How does a small protein grip a surface where charged and greasy side chains sit side by side? Our target, a DUF892 family protein from Actinomycetes, poses that problem with helices that display carboxylates and arginine among tryptophans and leucines.

The target's sequence is: MRITVALRELYDAESALAGELLRIADRHEKEQEIHHVARDLVRWSRDHVREIAEAGARYGLDLGEPELENPDPPTEEAGELPGDDSDPDLLLLADLRRLYRMAAGVSLDWDLLGQGAQVTADAGLLALTKRCHPQSLRQMSWADAMLKTVSPQILVT

We start from this 81-residue minibinder: SKDREKIERLIEHLREFEDSLRDYVEADNVDEAVDFLARRAYYRAKGNGLSPEVLKKFMEEVKEVLEEFEEEVLEEEEEEQ

All structures and binding effects here are computed, and only experiments could confirm them.

The binder's first helix lays Phe17, Leu21 and Tyr24 along target residues 137 to 145. Its second helix sets Phe36 against target Leu41, Trp44 and Arg138, flanked by salt bridges. Each step makes replacements in the working design, the best binder so far.

We begin with arginine in place of Tyr24, glutamate in place of Arg40, glutamine in place of Tyr43 and methionine in place of Arg44. Predicted affinity falls sharply, and no reliable pose emerges. Both original arginines pair with target Glu33, so attraction probably gives way to repulsion.

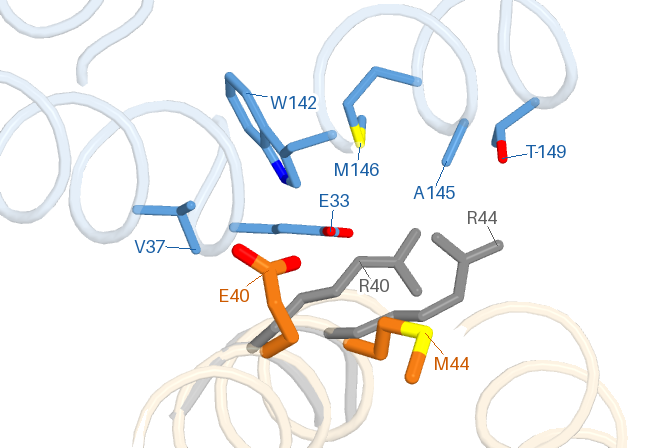
Glutamate replaces Arg40 and methionine Arg44 near target Glu33, overlaid on the earlier pose, with old side chains gray, new ones orange and target residues blue. These views use one predicted model apiece and draw its polar contacts as dashes; some don't hold up in repeat predictions, and the text doesn't count them.

With isoleucine in place of Tyr24, aspartate in place of Glu32, tryptophan in place of Tyr43 and phenylalanine in place of Arg44, predicted affinity again falls steeply. The shorter Asp32 still pairs with target Arg138 but misses target Trp44. Ile24 loses target Leu137, and Phe44 cannot form a salt bridge. Any of these losses may contribute.

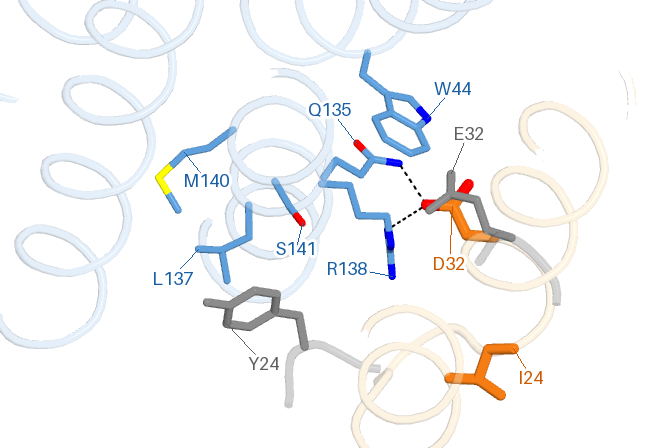
Aspartate replaces Glu32 and isoleucine Tyr24, near target Trp44 and Leu137.

Leucine in place of Ser20 leaves predicted affinity about level. It reaches from the first helix to target Ser141, Asp144 and Ala145, but this partly polar patch may offer a greasy side chain little reward.

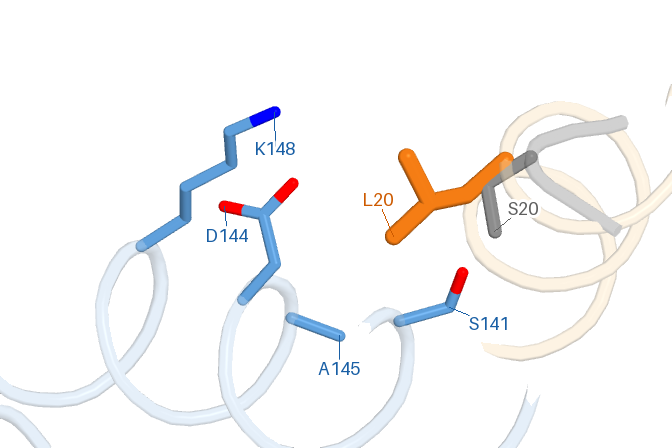
Leucine replaces Ser20 beside target Ser141, Asp144 and Ala145.

Aspartate in place of Glu26 makes predicted affinity rise, and it enters the working design. Neither version of this loop residue steadily touches the target, so contacts do not explain the gain.

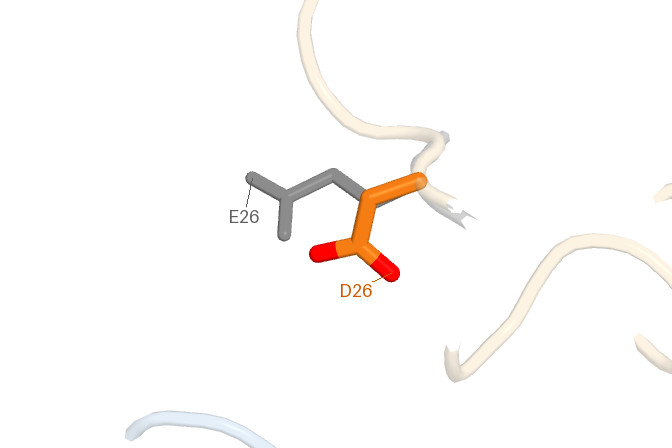
Aspartate replaces Glu26, with no target residue nearby.

Next come isoleucine in place of Glu32, leucine in place of Phe36, alanine in place of Arg40 and tyrosine in place of Arg44. Predicted affinity falls a long way, and the binder's placement becomes uncertain. The second helix gives up a packed aromatic ring and its charged partners for target Arg138 and Glu33, plausibly too much at once.

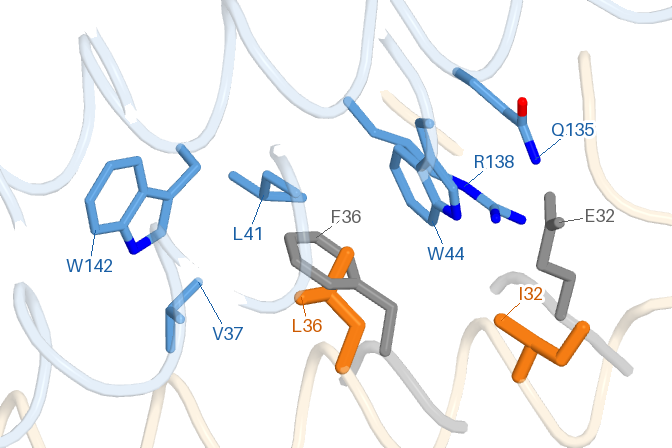
Leucine replaces Phe36 and isoleucine Glu32, near target Trp44 and Arg138.

Glutamate in place of Asp28 hardly moves predicted affinity. This loop position keeps its charge and has no lasting target contact either way.

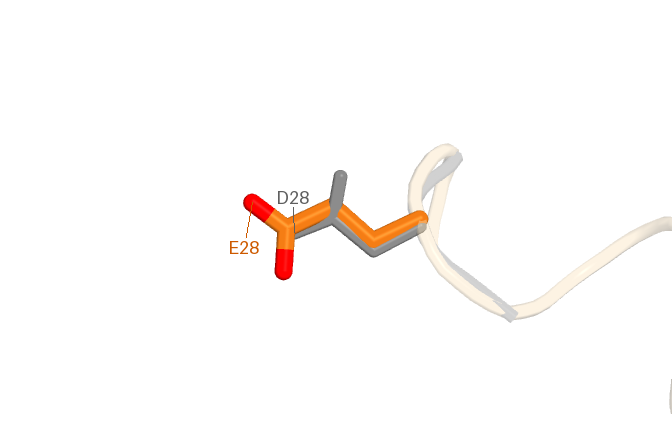
Glutamate replaces Asp28, away from the target.

Now take alanine in place of Ser20, isoleucine in place of Leu21, threonine in place of Tyr24 and glutamate in place of Asp28. Predicted affinity rises, and all four join the working design. Where tyrosine rests only on target Leu137, Thr24 nestles against Pro134, Leu137 and Arg138, making side-chain and backbone hydrogen bonds with that arginine. The other replacements leave their contacts unchanged, while binder Glu32 loses target Trp44. Threonine looks the likeliest cause, though this step cannot isolate it.

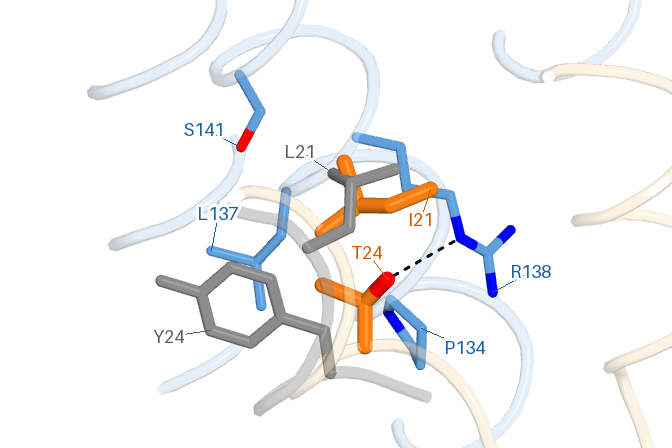
Threonine replaces Tyr24 and isoleucine Leu21, beside target Pro134, Leu137 and Arg138.

With leucine in place of Ala20, isoleucine in place of Val25, leucine in place of Phe36 and proline in place of Arg44, predicted affinity falls heavily. There is no dependable pose to inspect. Proline removes a salt bridge to target Glu33 and may disrupt the second helix, which also loses the Phe36 ring.

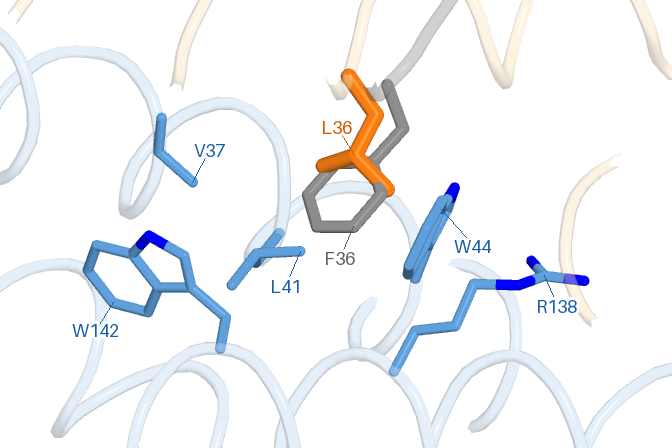
Leucine replaces Phe36 near target Leu41 and Trp44, overlaid on the earlier pose.

The next step puts glutamate in place of Asp23, phenylalanine in place of Thr24, lysine in place of Val34 and glutamine in place of Arg40. Predicted affinity falls. Phe24 loses target Arg138, while the neutral Gln40 trades the salt bridge to target Glu33 for a hydrogen bond and leaves target Trp142. Binder positions 23 and 34 stay off the interface.

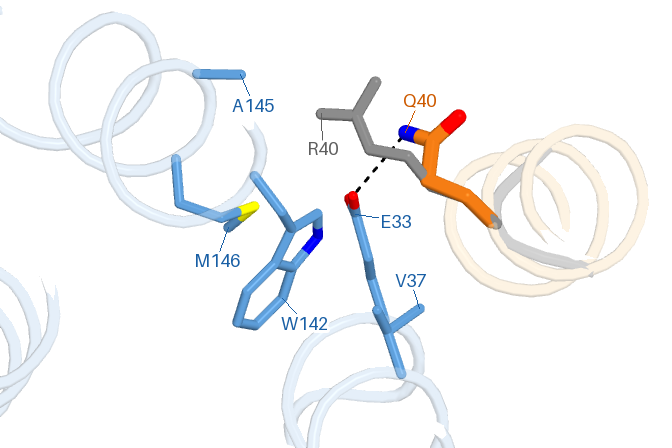
Glutamine replaces Arg40 near target Glu33, Val37 and Trp142.

Serine in place of Ala20, leucine in place of Ile21, tyrosine in place of Thr24 and glutamate in place of Asp26 bring a large fall in predicted affinity. This nearly restores the starting sequence, undoing both gains. Position 24 again touches only target Leu137, without hydrogen bonds to target Arg138.

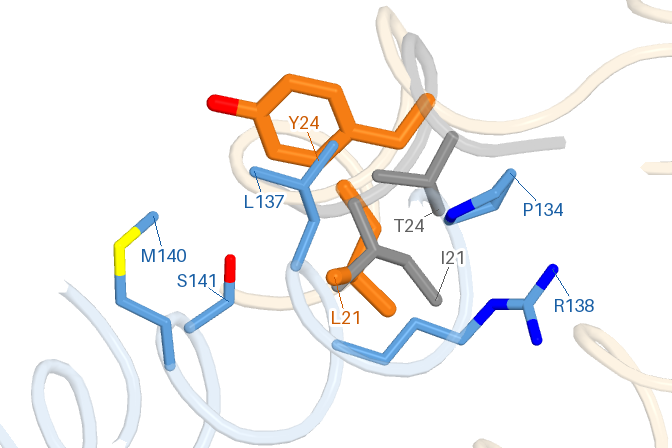
Tyrosine replaces Thr24 and leucine Ile21, beside target Leu137 and Arg138.

What about tyrosine in place of Thr24 alone? Predicted affinity falls. Tyrosine keeps target Pro134, Leu137 and the backbone hydrogen bond with target Arg138, but loses the other bond and the packing against that arginine. Binder Glu32 regains target Trp44, evidently without compensating. Threonine itself therefore matters, probably because its hydroxyl sits close to the backbone.

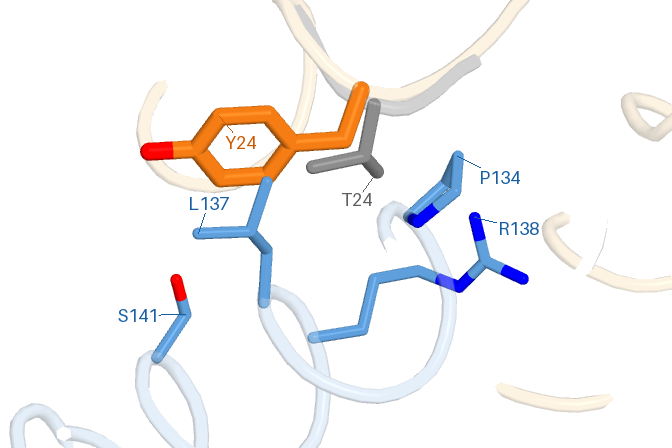
Tyrosine replaces Thr24 beside target Pro134, Leu137 and Arg138.

With valine in place of Arg39, predicted affinity holds roughly steady, and the working design keeps arginine. Valine still leans on target Asp40 without the salt bridge, suggesting that this charge pair contributes little.

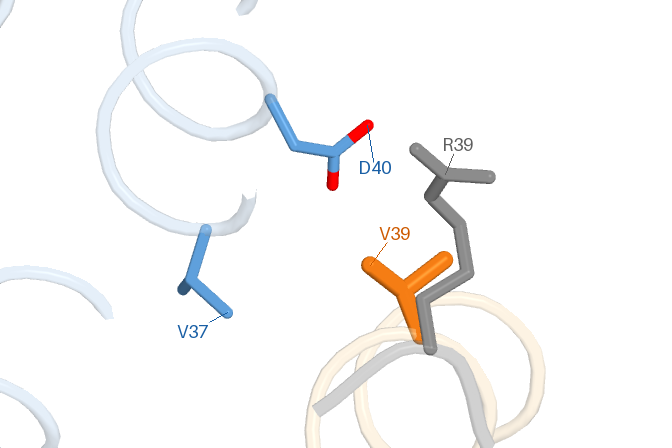
Valine replaces Arg39 near target Val37 and Asp40.

Leucine in place of Thr24 makes predicted affinity fall. It retains target Leu137 and Arg138, including the backbone hydrogen bond, but misses Pro134 and has no hydroxyl to offer. Hydrophobic packing alone seems a poorer match here.

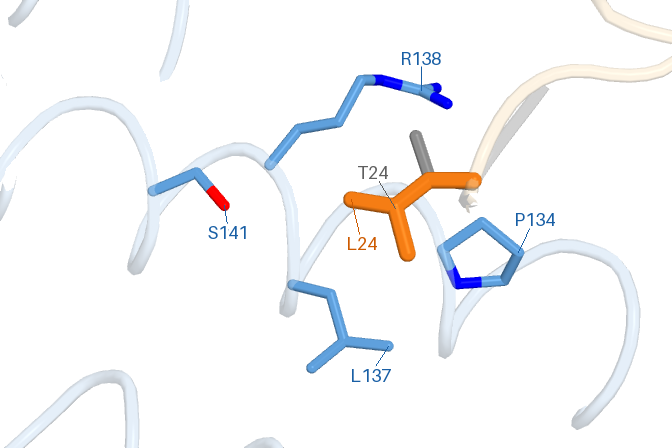
Leucine replaces Thr24 near target Pro134, Leu137 and Arg138.

Glutamine in place of Asn29 leaves predicted affinity essentially unchanged and is not kept. The longer loop residue gains hydrogen bonds to target Arg138 and the backbone of target Arg131, perhaps merely exchanging bonds to water for bonds to protein.

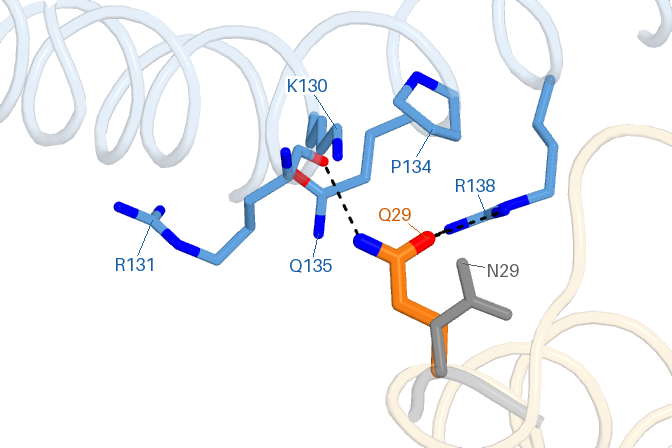
Glutamine replaces Asn29 near target Arg131 and Arg138.

Consider isoleucine in place of Thr24, lysine in place of Arg39, tryptophan in place of Tyr43 and lysine in place of Arg44. Predicted affinity falls. Isoleucine branches like threonine but makes no hydrogen bond to target Arg138, and Lys39 sits near the like charge of target Arg43. These changes may outweigh Trp43 reaching target Gln32, even though Lys44 preserves the bridge to target Glu33.

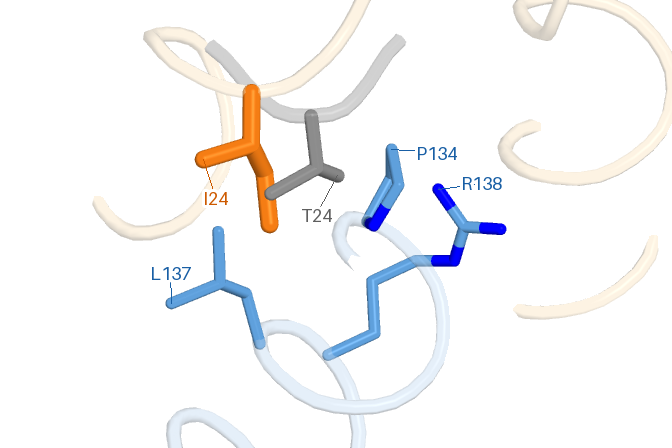
Isoleucine replaces Thr24 beside target Leu137 and Arg138.

With histidine in place of Phe17, glycine in place of Ile21, arginine in place of Val25 and phenylalanine in place of Tyr43, predicted affinity falls sharply. Phe17 covers target Ser141, Trp142 and Ala145, whereas histidine only grazes Ala145. Glycine gives up target Arg138 and may loosen the first helix, where Thr24 also loses a hydrogen bond. Phe43 keeps target His36.

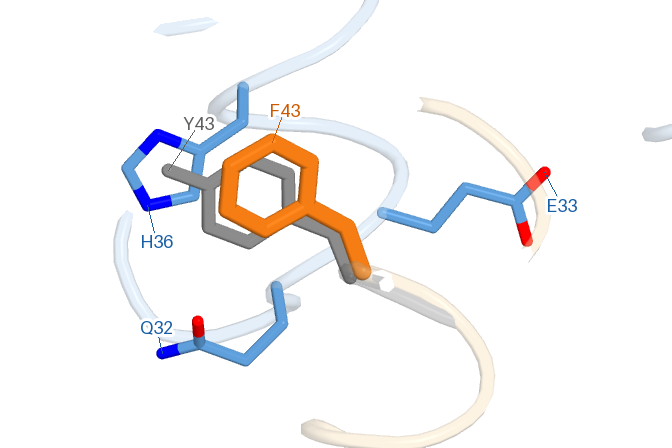
Phenylalanine replaces Tyr43 near target Glu33 and His36.

Aspartate in place of Asn29, arginine in place of Glu32, lysine in place of Arg40 and arginine in place of Gly47 produce a steep fall in predicted affinity. New salt bridges join Asp29 to target Arg138 and Arg47 to target Glu31. However, the charge reversal at binder position 32 removes its bonds to target Gln135 and Arg138, and Lys40 misses target Val37. The new pairs apparently cannot compensate.

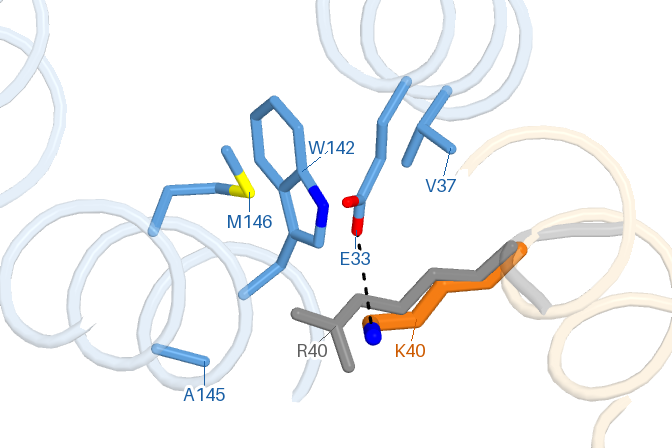
Lysine replaces Arg40 near target Glu33, Val37 and Trp142.

With leucine in place of Phe17, isoleucine in place of Thr24, valine in place of Arg40 and phenylalanine in place of Tyr43, predicted affinity falls. Leu17 reaches only target Ser141, and Ile24 loses target Arg138. Val40 still meets target Val37 and Trp142 but cannot pair with Glu33, so lost packing and lost polar bonds may both count.

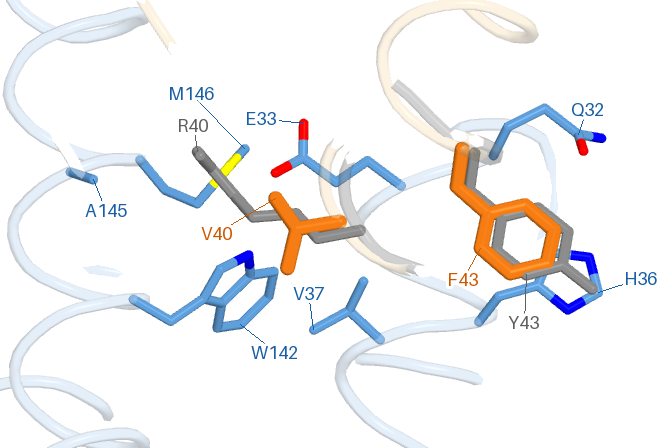
Valine replaces Arg40 and phenylalanine Tyr43, near target Glu33, His36 and Trp142.

The best design overall thus carries Ala20, Ile21, Thr24, Asp26 and Glu28. Its predicted affinity is far above the starting binder's, and its interface is modelled with confidence.

Its sequence is: SKDREKIERLIEHLREFEDAIRDTVDAENVDEAVDFLARRAYYRAKGNGLSPEVLKKFMEEVKEVLEEFEEEVLEEEEEEQ

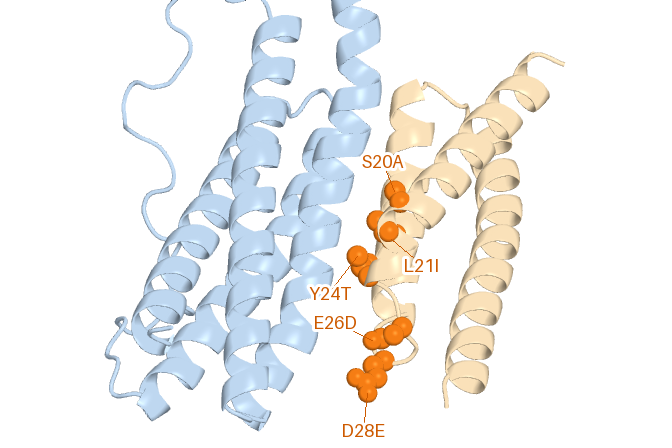
The final complex shows the target in pale blue, the binder in pale orange and the changed side chains as orange spheres.

So what does this target want? The predictions most clearly favor threonine at binder position 24, compact enough to fit against target Pro134 and Leu137 while hydrogen bonding to Arg138. They also favor aspartate at binder position 26, for reasons the contacts leave open.

The other preferences are less certain, because they come from combined replacements. The predictions favor aromatic rings at binder positions 17 and 36, against target Trp142 and Trp44 respectively, and glutamate at 32, facing target Gln135 and Arg138. They favor positive charges at binder positions 40 and 44 toward target Glu33, with arginine at 40 supplying packing as well. Extra contacts from binder positions 20 and 29 bring no clear predicted gain, and the charge at 39 appears dispensable. The changes to avoid, on these predictions, are bulky or purely greasy residues at 24, loss of the rings at 17 and 36, and removed or reversed charges at 32 and 40.